# Side-chain replacements in a minibinder designed against FliT

The target was the flagellar protein FliT from Bacillales.

Target sequence: MSQLEAMIRLEERFVLLRQIIQDYRGRLAFMDEEVIRLFSTNQLSAISSQIAEKQRIERMIQQLEAFVSHYEPLADAGITHDSQRF

Starting binder sequence: SRLRRIKNVLRRLAKKFGPGIRAQLEAIINDPEPSDDDLKRAAELVIEHTDDPKVNEEAFVIMILLH

Structure prediction before any mutation:
């Protein structure tokens, strides 16, 4: 854990996490278009798989956003606790 | 090396999971040449299957290193 943390400067971690969140959101947008295409071609099992993957990515975004929302203000304020590892 | 360090973290984290998720993580860990996408998937599996914020923080660092 601390070895990996030493590889990334603290101030860059939240910028990089927000970039990762945006990558996931872009992926969701493409998947929304794919669901419409699969529906128009009546591929019901492929639709089910795509919806499950969208939901997985939405939950991933929620976890990343909750972490950033909670810990970035504490890091900006210089408060020392578990968020300092980030 | 970065790969060795990422695998060491994943091995420690894998011990926290039941046999199904642990086997999936170990398949990636034991691959001698995993892709960055394989390692990212391993970090995603960790985040998806635990609510422990300390465990998830380690997975987030792995995702950042692979970004």

Nothing was measured in the laboratory, and all structures and effects were computational predictions.

## Variant 1

The binder received Val9→Phe, Lys54→Glu and Met63→Gln. In the starting design, which served as the first parent, Val9 lay against target Leu4, Lys54 formed a salt bridge with target Asp82, and Met63 contacted target Ile20 and Tyr24.

Predicted affinity was far lower, and no reliable binding mode emerged. Crowding by the phenylalanine, charge reversal beside Asp82 or a polar amide on a hydrophobic surface could each have contributed.

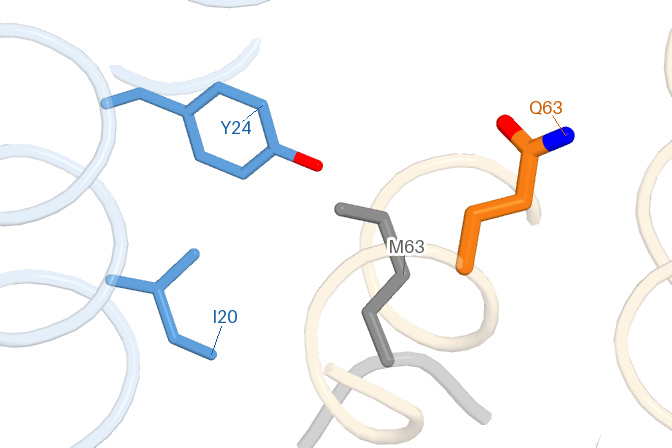
Binder Met63→Gln beside target Ile20 and Tyr24, with the old side chain gray, the new one orange and target residues blue. Each close-up shows one of several predicted models, with close polar atoms joined by dashes; the text goes by what most predictions agree on, which may be fewer bonds.

## Variant 2

Lys54→Arg altered the binder's partner for target Asp82. It came with His67→Arg at the C-terminus, where the histidine had hydrogen-bonded to target Gln19 and Asp23 and rested against Ile20.

Predicted affinity was essentially unchanged, so the parent was kept. Arg67 retained the Gln19 and Ile20 contacts and formed a salt bridge with Asp23, whereas Arg54 found no lasting partner. One ion pair may have offset the loss of the other.

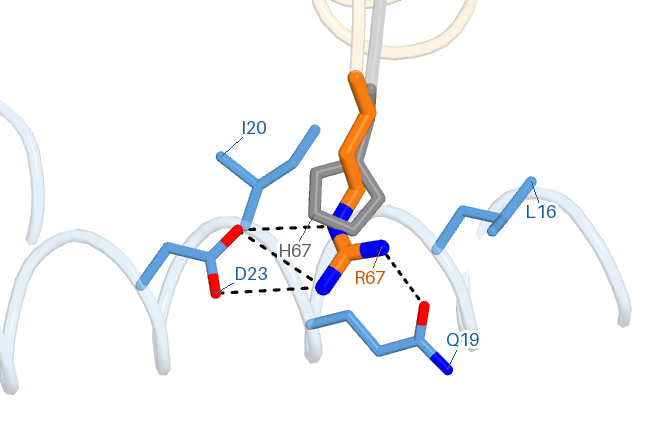
Binder His67→Arg with target Leu16, Gln19, Ile20 and Asp23.

## Variant 3

Ile28→Val changed a binder residue without persistent target contact, and Val61→Ser changed one that lay against target Leu4 and Phe86.

The modelled interface neither improved nor deteriorated. Ser61 only grazed Phe86, suggesting that the valine's hydrophobic contacts were dispensable.

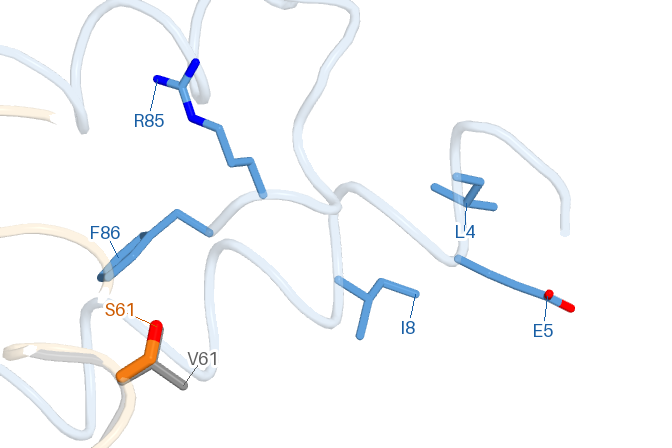
Binder Val61→Ser near target Leu4, Ile8 and Phe86.

## Variant 4

The binder replacements were Arg5→Val and Glu33→Asp. Arg5, in helix 1, had brushed target Gln3, Leu4 and Met7, while the loop residue Glu33 had no stable partner on the target.

The pair was predicted to destabilize the complex. Val5 settled against Leu4, binder Glu57 gained contact with target Arg85, and Asp33 remained unengaged. These contacts did not explain the decline.

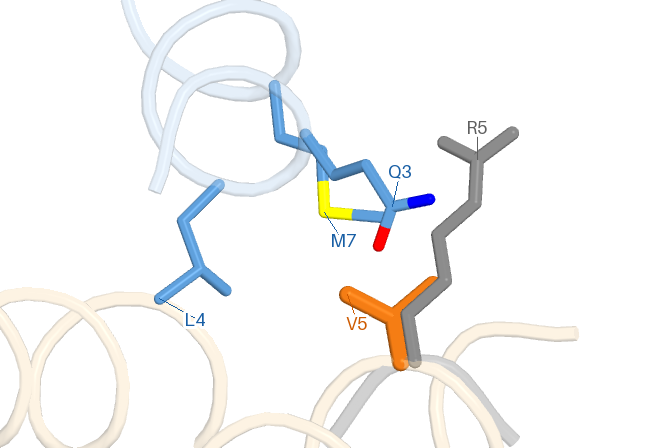
Binder Arg5→Val with target Gln3, Leu4 and Met7.

## Variant 5

Glu57→Gly removed a side chain in binder helix 4 that had leaned on target Phe67. His67→Arg again replaced the histidine facing target Gln19, Ile20 and Asp23.

By the model, this variant was about as likely to bind as the parent, which was retained. Gly57 scarcely reached Phe67, while Arg67 hydrogen-bonded to Gln19 and paired with Asp23. The effects may have cancelled, or both may have been small.

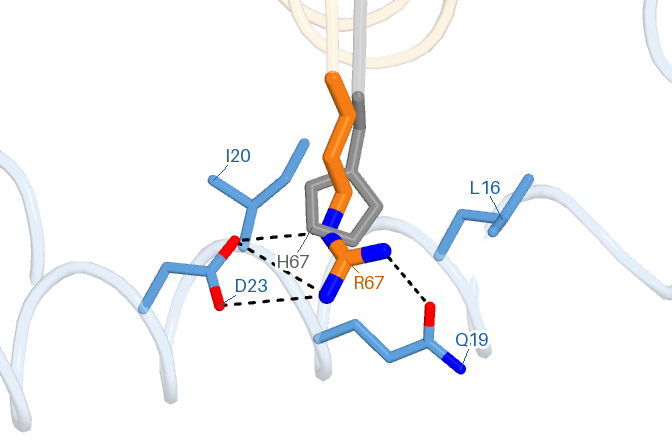
Binder His67→Arg beside target Gln19, Ile20 and Asp23.

## Variant 6

Lys54→Asn and His67→Pro changed two polar binder sites, the first paired with target Asp82 and the second hydrogen-bonded to target Gln19 and Asp23.

The modelled interface deteriorated sharply. Neither new residue held a contact with the target. Because variant 2 had tolerated losing the Asp82 salt bridge, the proline was the likelier cause: it cannot donate hydrogen bonds and it constrains the backbone.

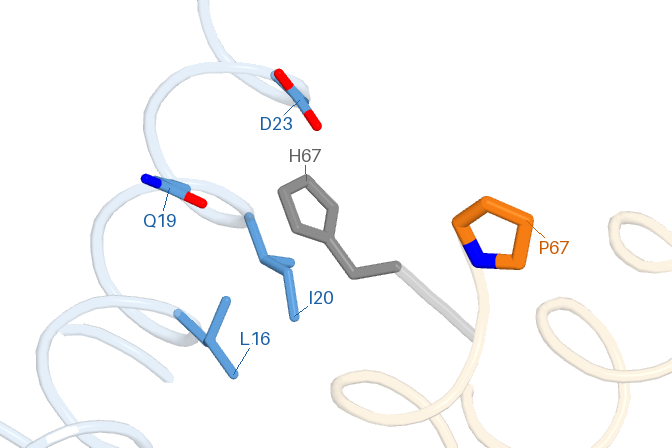
Binder His67→Pro with target Leu16, Gln19, Ile20 and Asp23.

## Variant 7

This binder combined Arg5→Tyr, Phe60→Gly and Leu65→Gly. Arg5 had skimmed the target's N-terminal region, Phe60 had nestled among target Leu17, Leu64, Phe67 and Phe86, and Leu65 had covered target Leu4, Met7 and Ile8.

The set was expected to reduce affinity greatly, and the binder could not be placed with confidence. Two glycines probably removed much of the hydrophobic packing and loosened helix 4, although no replacement was tested alone.

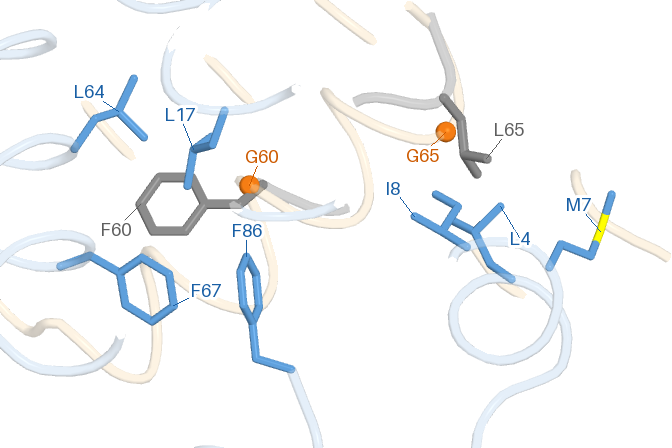
Binder Phe60→Gly and Leu65→Gly with target Leu4, Met7, Ile8, Leu17, Leu64, Phe67 and Phe86.

## Variant 8

Ile47→Val was combined with Glu57→Gly and His67→Arg. Ile47, in binder helix 3, had contacted target Met60 and Gln63, with a backbone hydrogen bond to the latter. Glu57 had touched target Phe67, and His67 target Gln19, Ile20 and Asp23.

Predicted affinity was higher, and this variant became the parent. Val47 preserved the isoleucine's contacts, Gly57 made only faint ones, and Arg67 bonded to Gln19 and Asp23. Binder Met63 eased away from target Ile20 and Tyr24. Only Val47 distinguished this design from variant 5, so the smaller side chain apparently helped in this background, though the contacts did not show why.

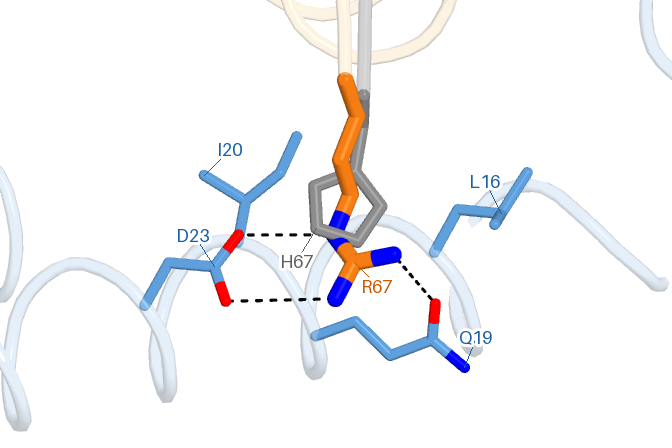
Binder His67→Arg near target Leu16, Gln19, Ile20 and Asp23.

## Variant 9

Arg5→Val and Asn56→Lys replaced binder residues with only glancing contacts, Arg5 to target Gln3, Leu4 and Met7, and Asn56 to target Gln63.

Predicted affinity stayed level, and neither replacement was adopted. Val5 lay against Gln3 and Leu4, and Lys56 hydrogen-bonded to Gln63 and touched target Phe67. Binder Ile64 reached target Ile20, but binder Val47 lost its backbone bond to Gln63. Added contacts thus did not guarantee a better prediction.

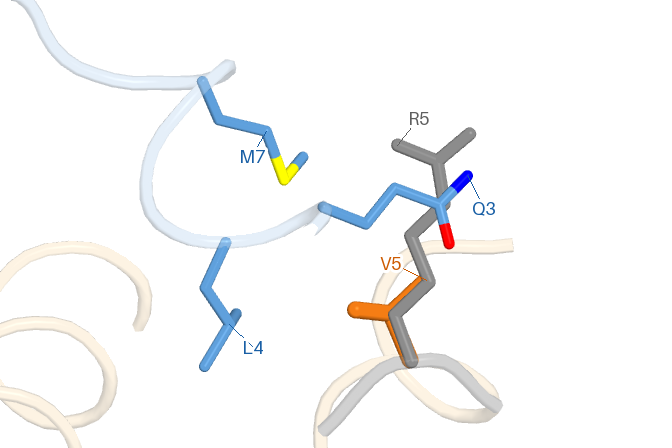
Binder Arg5→Val beside target Gln3, Leu4 and Met7.

## Variant 10

Arg5→Val was paired with Met63→Phe. In the parent, Arg5 had sat loosely by target Gln3, Leu4 and Met7, and Met63 by target Ile20, Tyr24 and Met60.

The model rated this variant much less likely to bind. Val5 contacted Leu4 and Met7, and Phe63 pressed against Ile20 and Met60. Target Gln63 exchanged its bond to the binder's Val47 backbone for one to binder Asp51. The rigid ring may have shifted the interface, but its effect was not separated from the valine's.

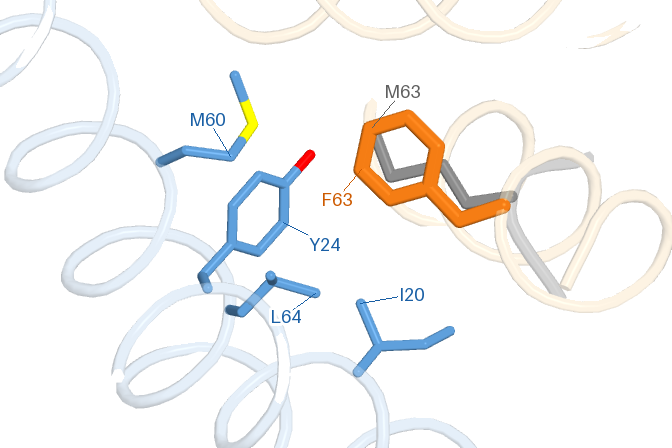
Binder Met63→Phe with target Ile20, Tyr24, Met60 and Leu64.

## Variant 11

The binder received Glu44→Gln and Phe60→His. Glu44 had engaged the target through a hydrogen bond to Tyr24, a salt bridge with Arg56 and contact with Met60. Phe60 had lain among target Leu17, Leu64 and Phe67.

The pair was predicted to destabilize the complex severely, leaving no dependable pose. Both replacements roughly conserved shape, which suggested that the charge at position 44, the hydrophobicity at position 60, or both were important.

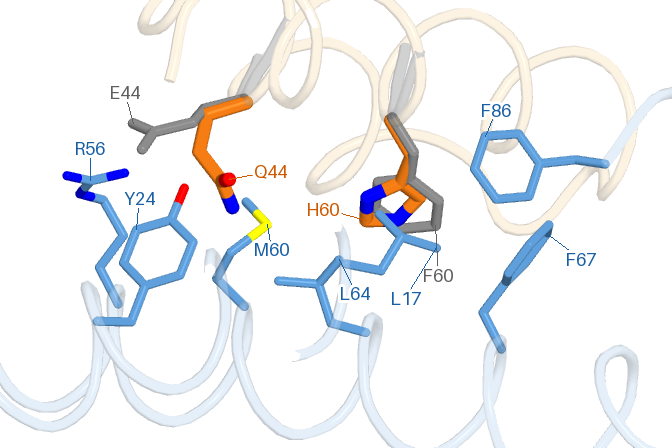
Binder Phe60→His and Glu44→Gln, overlaid on the parent's pose, with target Leu17, Tyr24, Arg56, Met60, Leu64 and Phe67.

## Variant 12

Glu48→Asp, Pro53→Glu and Ile62→Ala were introduced into the binder. Glu48 had formed a salt bridge with target Arg56 and touched Met60, Pro53 had rested on target Tyr71, and Ile62 had grazed target Leu4.

Predicted affinity was lower. Asp48 kept the salt bridge but no longer reached Met60, Glu53 hydrogen-bonded to target His70 instead of covering Tyr71, and Ala62 made no lasting contact. Binder Arg41 also left Arg56, and binder Val47 lost its backbone bond. Reduced nonpolar packing was a plausible cause.

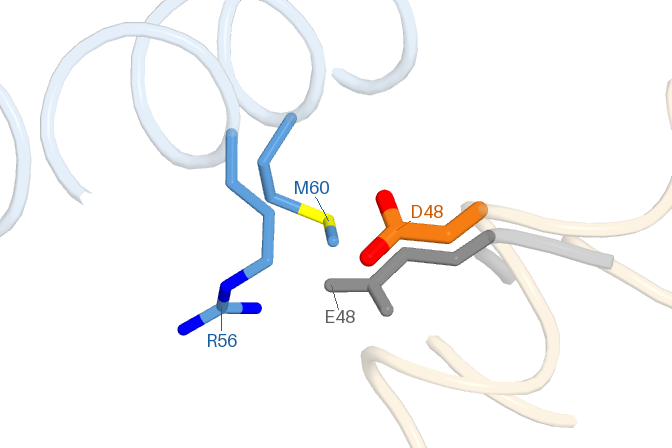
Binder Glu48→Asp with target Arg56 and Met60.

## Variant 13

This binder carried Phe60→Glu, Ile64→Trp and Arg67→Gln. Phe60 had contacted target Leu17, Leu64 and Phe67, Ile64 had fitted among target Ile8, Arg13, Leu16 and Leu17, and Arg67 had bonded to target Gln19 and Asp23.

Computed affinity fell steeply, and the binder's position became uncertain. A charge in a hydrophobic site, an oversized indole and the loss of an ion pair were all possible reasons.

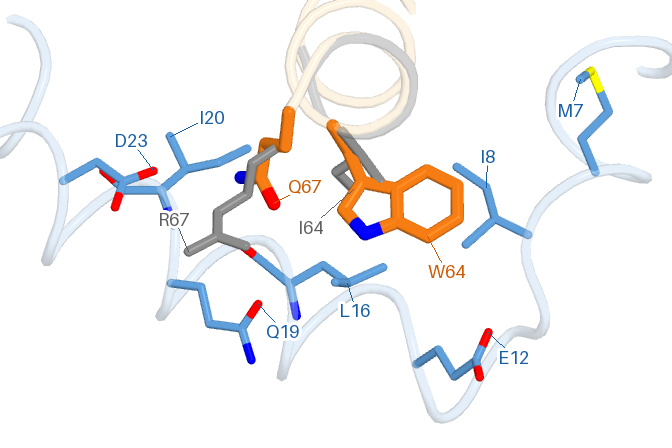
Binder Ile64→Trp and Arg67→Gln, overlaid on the parent's pose, with target Ile8, Leu16, Gln19, Ile20 and Asp23.

## Variant 14

Ile6→Val, Glu44→Ala and Ile64→Val each shortened a binder side chain. Ile6 had brushed target Leu4, Glu44 had engaged target Tyr24, Arg56 and Met60, and Ile64 had contacted target Ile8, Arg13, Leu16 and Leu17.

Binding was far less likely, by the model, and no trustworthy arrangement was found. Alanine could make neither polar interaction of Glu44, which may have mattered most, although the smaller valines could also have left gaps.

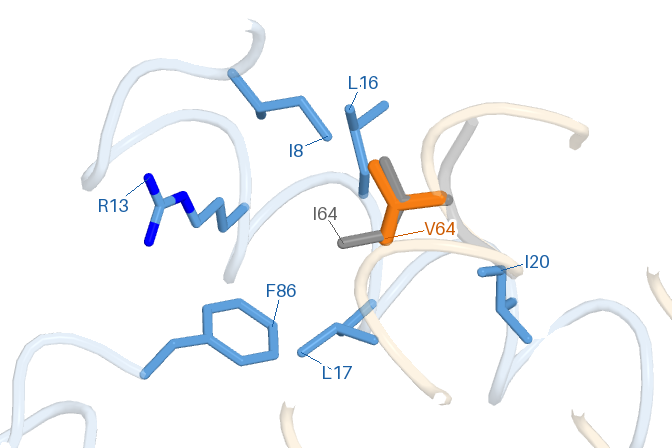
Binder Ile64→Val among target Ile8, Arg13, Leu16 and Leu17.

## Variant 15

The binder replacements were Asp38→Ala and Asn56→Lys. Asp38, in helix 3, had no persistent target contact, and Asn56, in helix 4, had only just reached target Gln63.

The pair was predicted to stabilize the complex, and this variant became the parent. Lys56 hydrogen-bonded to Gln63, while Ala38 remained unengaged. Binder Met63 regained target Ile20 and Tyr24, and binder Ile64 also met Ile20. The lysine's longer reach may have helped, as may alanine's preference for helices. Lys56 had brought no net gain alongside Val5 in variant 9, so neither replacement could be credited alone.

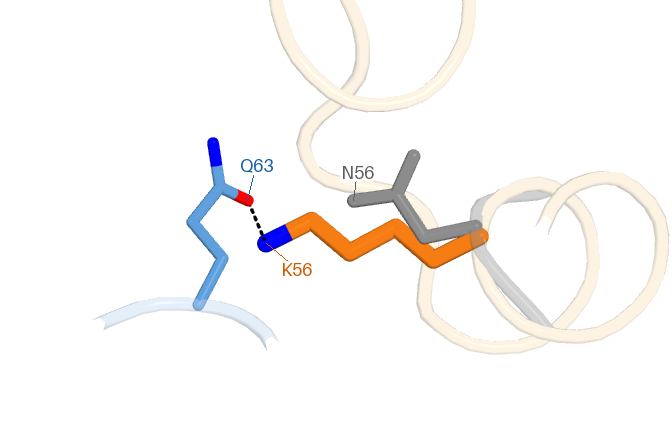
Binder Asn56→Lys with target Gln63.

## Variant 16

Arg5→Val, Gly20→Asp and Met63→Phe were made in the binder. Arg5 had lightly touched target Gln3, Leu4 and Met7, Gly20 in helix 2 had no stable contact, and Met63 had lain against target Ile20 and Tyr24.

The modelled interface deteriorated markedly. Val5 met Gln3 and Met7, and Asp20 found no partner. Phe63 contacted target Ile20, Met60 and Leu64 but left Tyr24, and binder Glu48 switched from target Arg56 to Arg59. As in variant 10, the ring may have disturbed the contacts of helix 3.

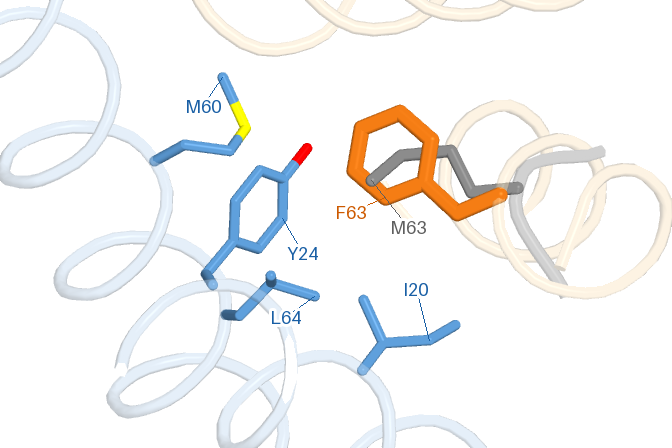
Binder Met63→Phe beside target Ile20, Tyr24, Met60 and Leu64.

## Variant 17

Lys54→Arg accompanied Leu65→Val. In the parent, Lys54 had skimmed target Met1 and Arg85, and Leu65 had covered target Leu4, Met7 and Ile8.

Little change in affinity was predicted, and the parent was kept. Arg54 grazed target Asp82, and Val65 made only slight contact with Leu4 and Ile8. Binder Arg67 moved from target Gln19 and Asp23 to Leu16. The contacts did not explain why these losses were tolerated.

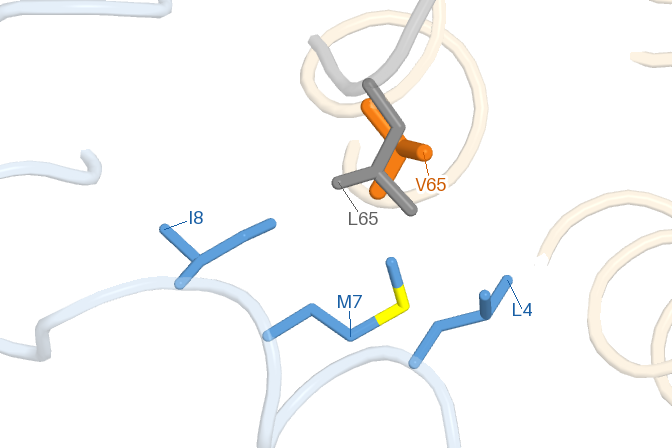
Binder Leu65→Val with target Leu4, Met7 and Ile8.

## Variant 18

Lys54→Arg was combined with Met63→Phe, replacing the binder lysine near target Met1 and Arg85 and the methionine against target Ile20 and Tyr24.

These replacements were expected to reduce affinity. Arg54 hardly reached Arg85, while Phe63 again contacted target Ile20, Met60 and Leu64, and binder Glu48 again traded target Arg56 for Arg59. Binder Lys40 gained target Tyr24, and binder Val9 lost target Leu4. Because Arg54 had been tolerated in variants 2 and 17, the phenylalanine was the probable cause.

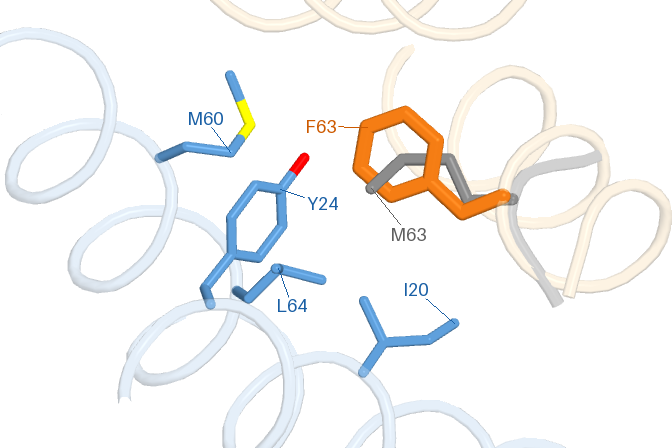
Binder Met63→Phe near target Ile20, Tyr24, Met60 and Leu64.

## Final design and target preferences

Variant 15 was the best design overall, with higher predicted affinity than the start and a confidently modelled interface. It carried Asp38→Ala, Ile47→Val, Asn56→Lys, Glu57→Gly and His67→Arg.

Final binder sequence: SRLRRIKNVLRRLAKKFGPGIRAQLEAIINDPEPSDDALKRAAELVVEHTDDPKVKGEAFVIMILLR

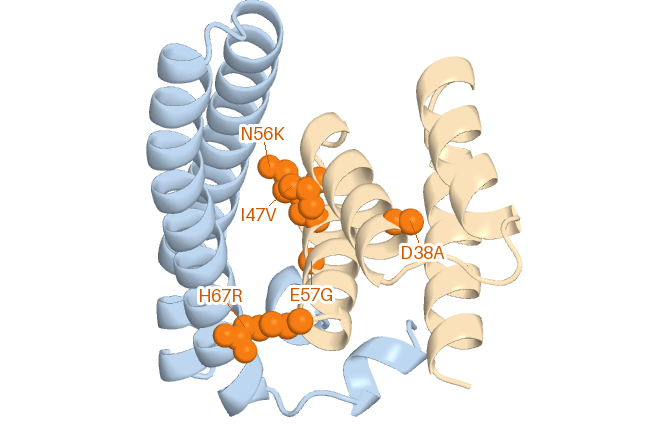
The final complex, with the target pale blue, the binder pale orange and side chains that differ from the start as orange spheres.

The predictions favored a hydrophobic face on binder helix 4: aromatic Phe60 against target Leu17, Leu64 and Phe67, flexible Met63 against target Ile20 and Tyr24, and branched Ile64 among target Ile8, Leu16 and Leu17. Binder positions 61 and 65 were more permissive, tolerating serine and valine, respectively.

On binder helix 3, they favored glutamates at 44 and 48 facing target Arg56, and valine at 47 against target Met60 and Gln63. Binder Lys56 supplied a hydrogen bond to target Gln63, although its predicted benefit appeared only together with Ala38. Binder position 67 suited a hydrogen-bond donor, histidine or arginine, near target Gln19 and Asp23.

The predictions disfavored binders with glycine or polar residues at 60, phenylalanine or glutamine at 63, tryptophan or valine at 64, a neutral residue at 44, or proline at 67. No variant that replaced binder Arg5 improved on its parent. Since every variant combined replacements, these preferences for individual positions remained inferences.